# Substitutions in a minibinder against ribosomal protein bL9

The starting design was a helical minibinder of 77 residues, modeled against large ribosomal subunit protein bL9 from Pseudomonadota.

Target sequence: MQVILLENISKLGKIGDQVNVKNGFGRNYLLKFNKALRVNKENVDYVNKKKDELTKKNNELKRKFKEIASIINNKKINFTKESKDNGELYASLKPREIASQINKNFKTDVAPSQIVLKEDLNKIGSFKIQLDLFSEVSAKLIIEINK

Starting design: GHPVDMDNMPAEDLAVLVNLMFRSMFYHYEKKGEEAKAEAVAAMKERYLKRFGVKSFDDLDNAQFAEFFELFLGEPQ

Predicted starting complex, target first:
């Protein structure tokens, strides 16, 4: 299906771009969550009229998250956790806990959904994780889990 | 240039889009205070990963993404 974007979406396009998407992806995500509109004359005219306003809002958000990324990139966050004799935690460290500690340490507003865990953090050690803060804005963080 | 077409998109770019989609849907419901729906999004993602026998959408090929998009309804089953 053809849609016109209301926001910048990585790999798909920028505000005002007309793109062909899978029907399920279009209906059940882009349209449902107001990230795009169906291509027709009225919607194309609407987006073109609002393009400068939408682009300005996107750039303000991108600048905010770039600043957050520069604050936290390559920083270390320490957690003290109880562990078994083999170093295994009784409960895995979760994105909500990580986001809370980031925000406390750096006075930021990172959401748990922005934290990318490729593995369960279920043992004592040092782990590098990624944050997907905004379109094309990411950061790395070092999680140290100690006794 | 040529307009973006998901029908011709490589699997690594489809993975970026699908991962972004699940995070965006989860965050949408979490921000609205709809925790049950947010957890249902997470569970739906895990059911798809289990169905394809992978730990991440980064491991799907184009044929598997084609099947995923045919199955995906946007609401937890």
């Amino acid at each position: 299906m053809q849609v016109i974007l209301l926001e910048n979406i990585s790999k798909l396009g920028k505000i005002g771009d007309q793109v062909n998407v899978k029907n399920g992806f279009g209906r059940n995500y882009l349209l449902k969550f107001n990230k795009a509109l169906r291509v027709n004359k009225e919607n194309v005219d609407y987006v073109n009229k609002k393009k400068d306003e939408l682009t300005k809002k996107n750039n303000e958000l991108k600048r905010k998250f770039k600043e957050i990324a520069s604050i936290i990139n390559n920083k270390k966050i320490n957690f003290t956790k109880e562990s078994k004799d083999n170093g295994e935690l009784y409960a895995s460290l979760k994105p909500r806990e990580i986001a809370s500690q980031i925000n406390k340490n750096f006075k930021t507003d990172v959401a748990p959904s922005q934290i990318v865990l490729k593995e369960d953090l279920n043992k004592i050690g040092s782990f590098k994780i990624q944050l997907d803060l905004f379109s094309e804005v990411s950061a790395k963080l070092i999680i140290e889990i100690n006794k | 240039g040529h307009p973006v077409d998901m029908d011709n998109m490589p699997a690594e770019d489809l993975a970026v889009l699908v991962n972004l989609m699940f995070r965006s849907m989860f965050y949408h419901y979490e921000k609205k205070g709809e925790e049950a729906k947010a957890e249902a999004v997470a569970a739906m993602k895990e059911r798809y990963l289990k169905r394809f026998g992978v730990k991440s959408f980064d491991d799907l090929d184009n044929a598997q993404f084609a099947e995923f998009f045919e199955l995906f309804l946007g609401e937890p089953q």

The binder's opening loop ran alongside a target strand, with V4 and M6 making backbone hydrogen bonds to target N20. Along helix 1, binder L17, M21 and M25 covered a largely hydrophobic surface formed by target L12, F25, Y29 and F33. Salt bridges joined binder D7, D13 and R23 to target K22, K11 and D132, respectively. From helix 3, binder F69 rested against target K22 and F25, and binder F72 against target G24 and N28.

All structures and binding effects described here were computed, and none was tested by experiment. Each step was made on the best design so far, called the baseline, and compared with it.

## Step 1: H28M and L73D

Together, H28M and L73D increased predicted affinity, and the pair entered the baseline. In helix 1, methionine took over histidine's contact with target F33. In helix 3, L73 had only grazed target N28, whereas aspartate lay against target N23 and hydrogen-bonded to the target backbone at N23 and G24. The backbones of binder D73 and E75 also bonded to target R27. Aspartate suits the exposed amide groups at the start of a helix, although this step alone could not divide the credit.

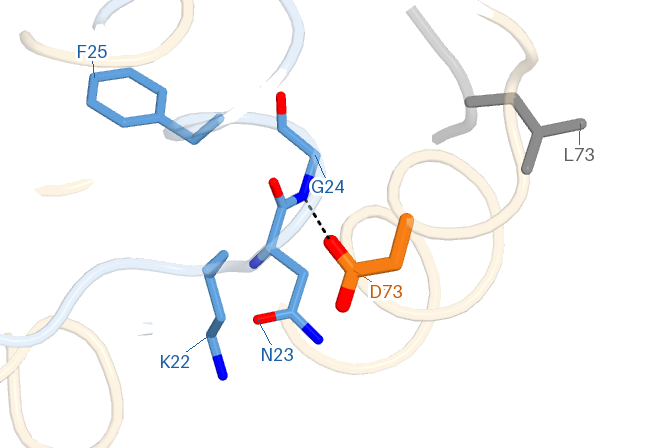
L73D near target K22, N23, G24 and F25, with the old binder laid onto the new pose, the old side chain gray, the new one orange and target residues blue. These views use one predicted model apiece and draw its polar contacts as dashes; only those that persist from model to model count as bonds in the text.

## Step 2: P3N

P3N left predicted affinity about the same. Proline in the opening loop had only brushed target Q18, and asparagine did likewise, its amide finding no steady hydrogen bond to the target. The baseline kept P3.

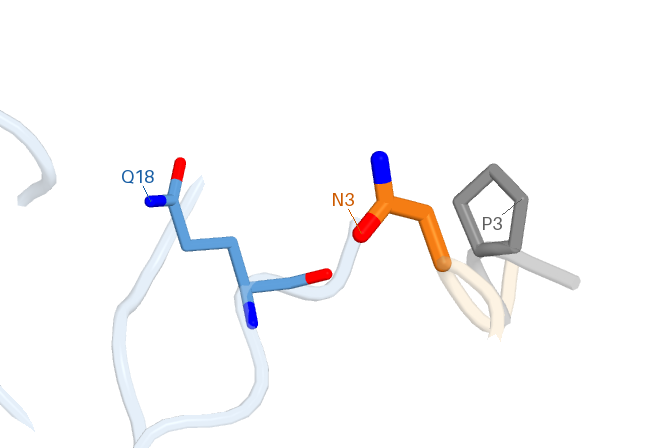
P3N beside target Q18.

## Step 3: V4L and S24H

With V4L and S24H, predicted affinity held level, so neither was retained. Loop residue V4 had nestled against target L12 and V19. Leucine gave up that packing and exchanged the backbone bond to target N20 for one to target L12. In helix 1, histidine preserved serine's contact and hydrogen bond with target Y29, suggesting room for a larger polar group.

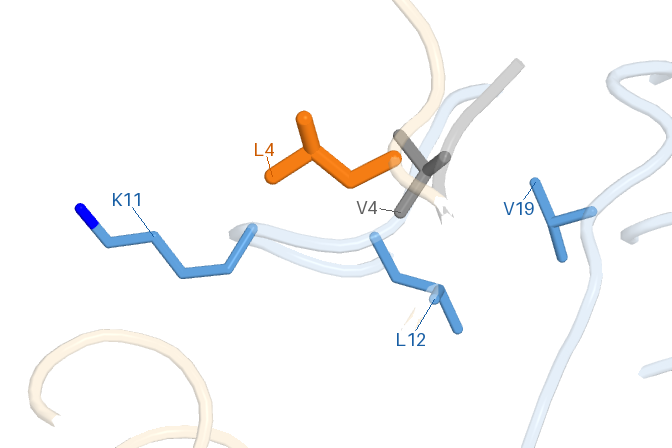
V4L with target K11, L12 and V19.

## Step 4: V4Y and M21R

Combining V4Y with M21R decreased predicted affinity sharply, and the baseline stood. Tyrosine touched target L12 but lost target V19 and the backbone bond to target N20. In helix 1, arginine still lay against target F25 and Y29, as methionine had, and added a hydrogen bond to the backbone of target G24. Elsewhere, binder M25, Y29 and F72 lost contact with target Y29, F33 and G24, respectively. Burying a charge on a hydrophobic patch may have been costly, but either substitution could have contributed.

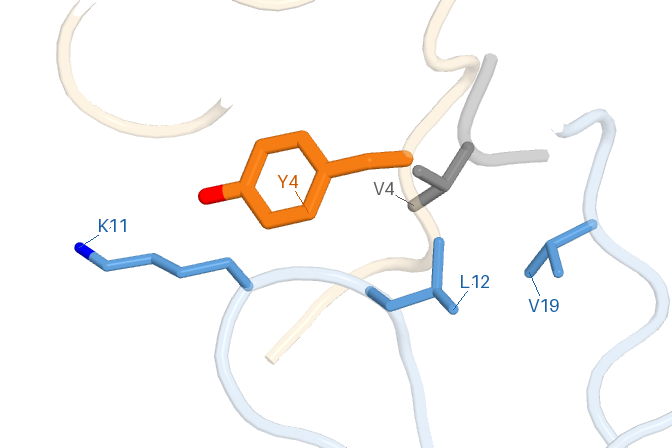
V4Y near target K11, L12 and V19.

## Step 5: M28H

The reversion M28H made no appreciable difference to predicted affinity, and M28 stayed. Either side chain leaned on target F33. Because this variant was the starting design with only L73D added, it pointed to the aspartate as the source of the increase in step 1.

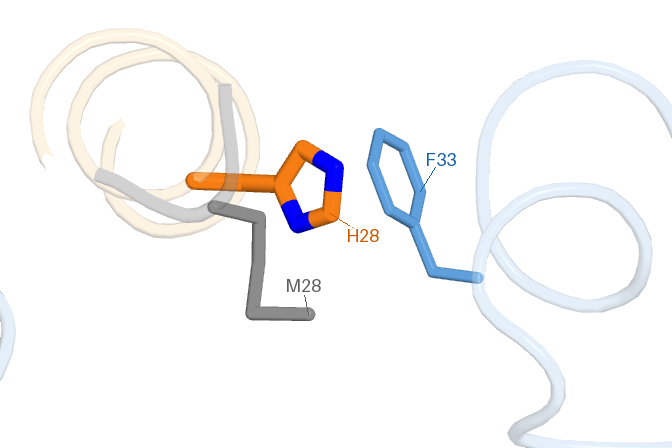
M28H beside target F33.

## Step 6: V4H and S24T

V4H with S24T produced no clear change in predicted affinity and was set aside. Histidine kept target V19 and the backbone bond to target N20 but released target L12, which binder M9 now touched. Threonine stayed against target Y29 without serine's hydrogen bond. That bond therefore seemed dispensable, unless the changes in the loop offset its loss.

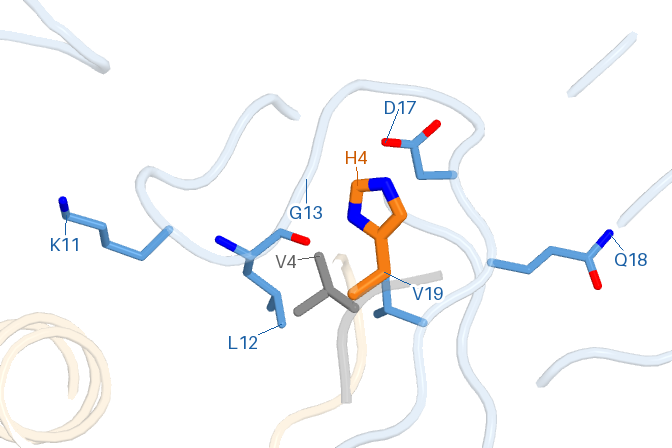
V4H among target residues including L12, Q18 and V19.

## Step 7: D7W

After D7W, predicted affinity was essentially unchanged. The loop aspartate had offered a hydrogen bond to target N20 and a salt bridge to target K22, while tryptophan spread across target N20, V21 and K22. Binder D5 lost its hydrogen bond to target N20, and binder M6 and M25 parted from target L12 and Y29, respectively. The broad ring may have roughly repaid these losses. D7 remained.

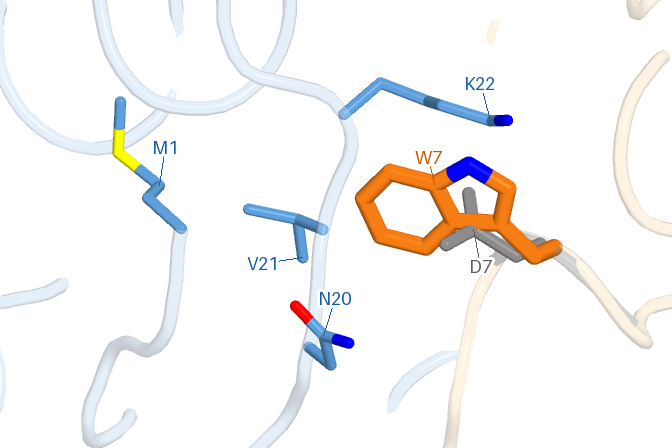
D7W with target N20, V21 and K22.

## Step 8: P3H

P3H neither increased nor decreased predicted affinity noticeably and was not kept. Like proline, histidine scarcely reached target Q18, and neighboring binder V4 slipped off target V19. Together with P3N, this suggested that position 3 contributed little to the interface.

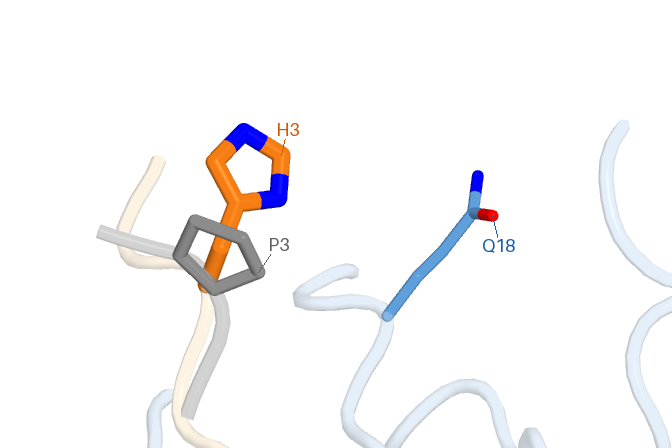
P3H next to target Q18.

## Step 9: F26I

F26I brought an increase in predicted affinity and joined the baseline. Phenylalanine at this helix 1 position had made no steady target contact, but isoleucine settled against target S113. Its neighbors rearranged: binder Y27 moved from target P112 and S113 to target A111 and Q114, binder E30 reached target P112, and binder R23 lost a hydrogen bond to the backbone of target S113. The smaller, branched side chain may have let this part of the helix seat more snugly.

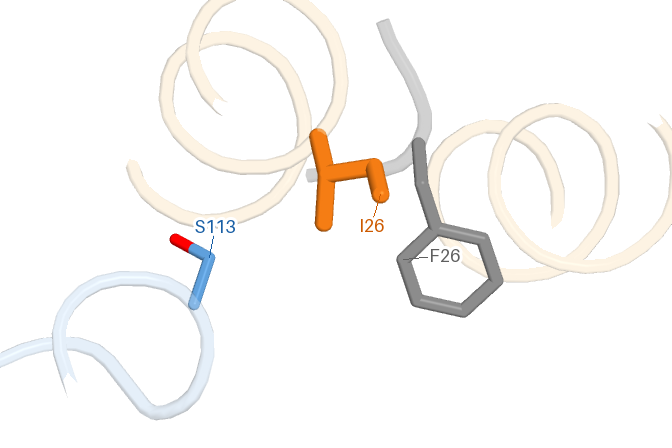
F26I beside target S113.

## Step 10: F72I

With F72I, predicted affinity stayed near that of the baseline, which kept phenylalanine. In helix 3, the ring had contacted target G24 and N28, whereas isoleucine met target G24 and F25. Binder E75 also lost a backbone bond to target N28. An aliphatic side chain apparently covered this area about as well as an aromatic one.

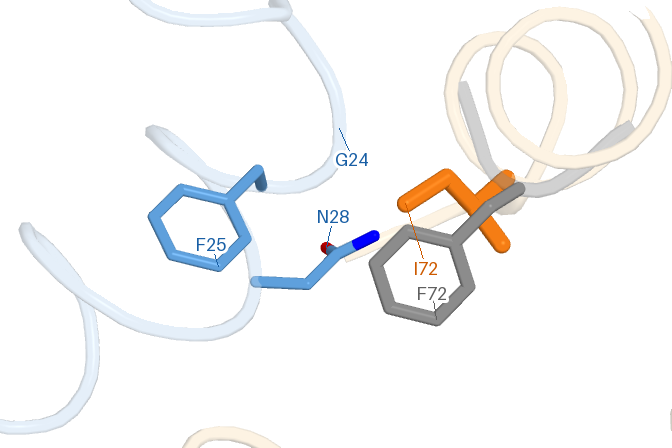
F72I with target G24, F25 and N28.

## Step 11: M28H

Tried again, now alongside I26, M28H increased predicted affinity and was carried forward. Histidine rested on target F33 just as methionine had, while binder R23 gained contact with target S113. The substitution had been neutral in step 5, so its value may have depended on the rearrangement around I26. The contacts at position 28 itself did not explain the difference.

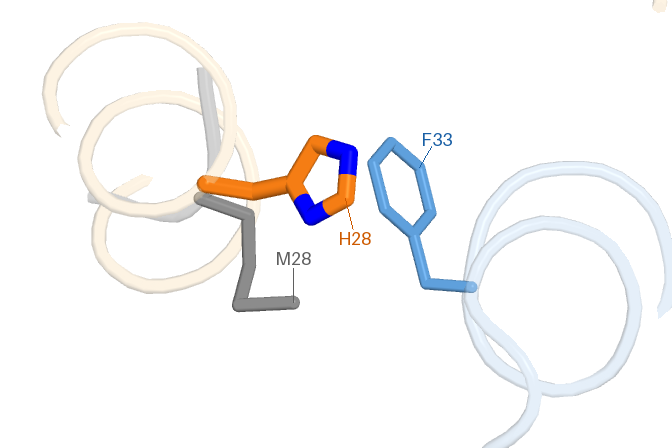
M28H next to target F33.

## Step 12: V4Y

On its own, V4Y left predicted affinity about where it was, and valine stayed. Tyrosine only skimmed target K11, giving up target L12, V19 and the backbone bond to target N20. Binder M6 lost target L12 too. Tolerance of these losses made M21R the likelier cause of the decrease in step 4, though the baseline had changed in between.

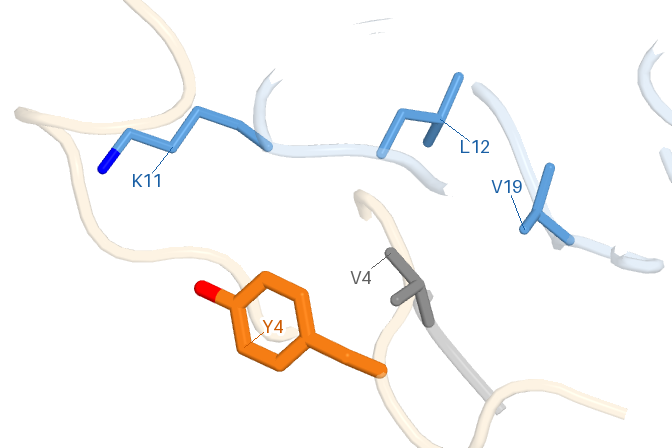
V4Y alongside target K11, L12 and V19.

## Step 13: L17Y and E30W

The helix 1 pair L17Y and E30W caused a large decrease in predicted affinity and was discarded. Tyrosine retained leucine's contacts with target K11, L12 and F25, adding a hydrogen bond to the backbone of target K11. Glutamate had hydrogen-bonded to the side chain and backbone of target S113; tryptophan lost those bonds and lay along target D109 through P112. Binder M9 also left target L12, and binder K31 lost its bond to the backbone of target D109. Crowding at position 17 and lost polar pairing at position 30 were both plausible causes, but neither was isolated.

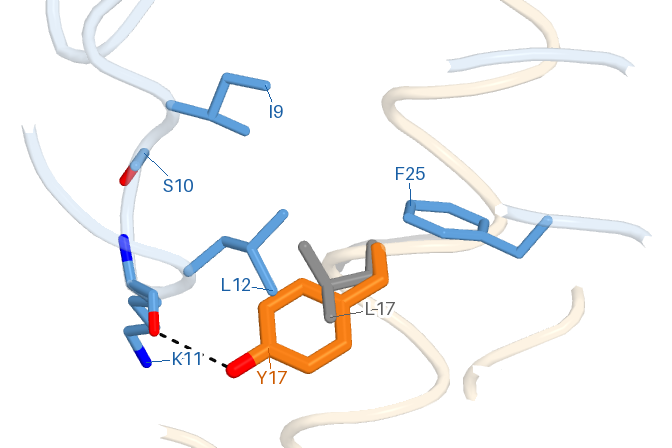
L17Y among target residues including K11, L12 and F25.

## Step 14: V16E and Y27R

When V16E and Y27R were made together, predicted affinity decreased steeply, so the baseline held. Both positions lay in helix 1. Glutamate kept valine's contact with target K11 and added a hydrogen bond to target S10, while arginine stayed against target A111 and Q114 in place of tyrosine. Binder K31, however, lost its hydrogen bond and salt bridge with target D109. Each substitution put a charge where a neutral side chain had packed, possibly shedding water without enough in return.

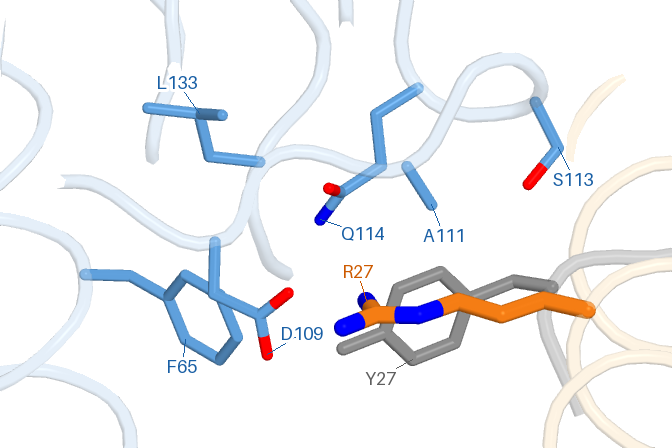
Y27R near target residues including D109, A111 and Q114.

## Step 15: S24E and Y27R

Pairing S24E with Y27R decreased predicted affinity, and neither was adopted. Glutamate remained against target Y29 but traded serine's hydrogen bond for a salt bridge with target K35. Arginine again contacted target A111 and Q114. Its presence in both this decrease and the previous one suggested that the site preferred tyrosine's neutral ring, although Y27R was never tested alone.

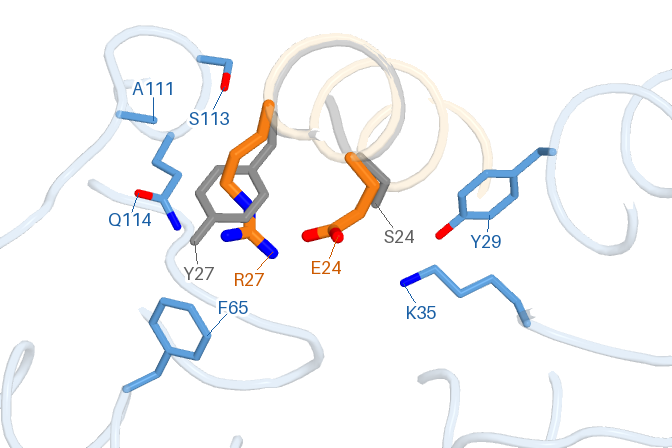
Y27R and S24E with target Y29, K35, A111 and Q114.

## Step 16: F69Q

F69Q had little effect on predicted affinity, leaving the baseline as it was. Glutamine in helix 3 lay against target K22, as phenylalanine had. Binder F72 gained target F25, while binder M6 and M9 lost target L12. Contact with this lysine did not appear to require an aromatic ring.

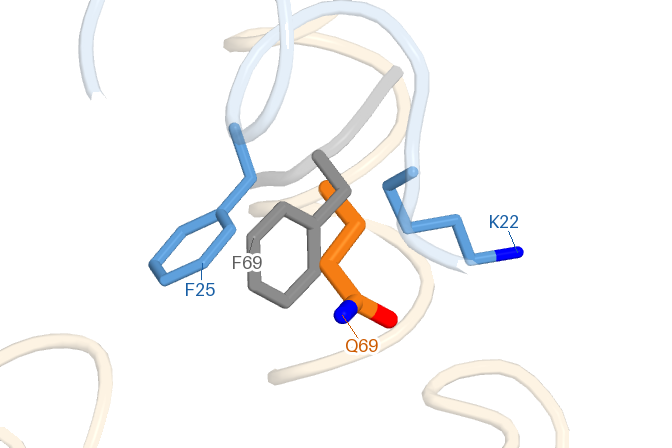
F69Q beside target K22 and F25.

## Step 17: E39S and D58S

Under E39S and D58S, predicted affinity remained much the same, and the serines were not kept. Position 39 in helix 2 and position 58 in a loop had no steady target contact before or after, which probably explained why removing their charges mattered so little.

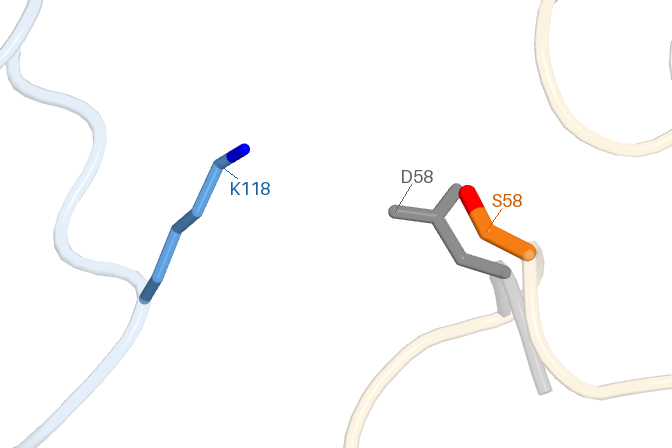
D58S with target K118.

## Step 18: E35W and Q77D

E35W together with Q77D left predicted affinity effectively unchanged and did not replace the baseline. In helix 2, tryptophan exchanged glutamate's salt bridge with target R96 for contact with target P112. At the binder's tail, glutamine had rested on target R27, and aspartate formed a salt bridge with it. Binder E30 also reached target A111. The gains and losses may have canceled, or each may have been small.

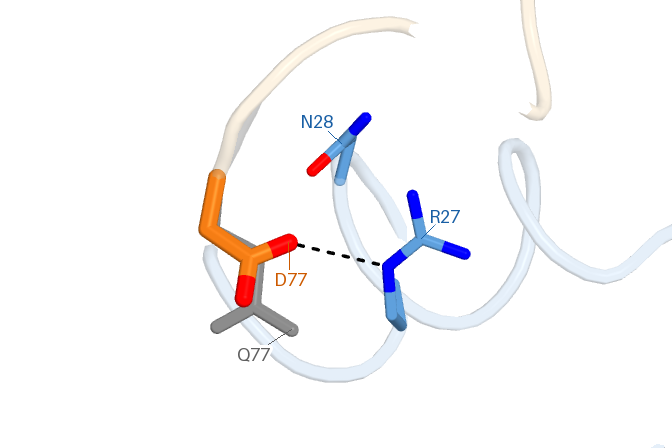
Q77D near target R27 and N28.

## The resulting design: F26I and L73D

The best design was the baseline established in step 11: GHPVDMDNMPAEDLAVLVNLMFRSMIYHYEKKGEEAKAEAVAAMKERYLKRFGVKSFDDLDNAQFAEFFELFDGEPQ

Its predicted affinity showed a large increase over the start, and its interface was modeled with confidence. Because position 28 had returned to histidine, it differed from the starting design only by F26I and L73D.

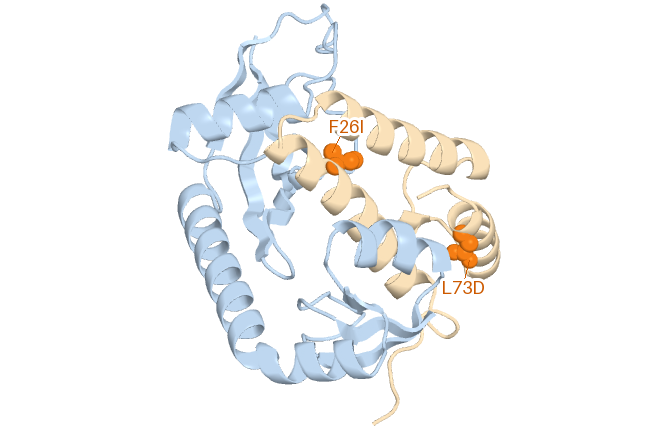
The whole final complex, with the target pale blue, the binder pale orange and the side chains changed by F26I and L73D as orange spheres.

## What this target wants from a binder

The predictions favored a hydrophobic face on helix 1, with binder L17, M21 and M25, helped by loop residue M6, covering target L12, F25, Y29 and F33. Binder M6 and M25 were never varied, so their roles were inferred from contacts alone.

The clearest preferences were for aspartate at binder position 73, bonding to the target backbone at N23 and G24, and for a compact hydrophobic side chain, isoleucine, at position 26 against target S113. With I26 present, histidine was favored over methionine at position 28. The favored design also placed binder Y27 against target A111 and Q114, and paired binder E30 and K31 with target S113 and D109, respectively. Binder positions 3, 4, 7, 69 and 72 tolerated the single substitutions tried, and position 24 accepted neutral polar replacements in paired steps.

The predictions argued against new charges at packed helix 1 positions (V16E, M21R, S24E, Y27R) and against the bulky aromatic pair L17Y and E30W, although these all came in pairs and individual blame remained uncertain. Each of those variants gained a hydrogen bond or salt bridge while its predicted affinity decreased, so a new polar contact had to be weighed against what it buried or displaced.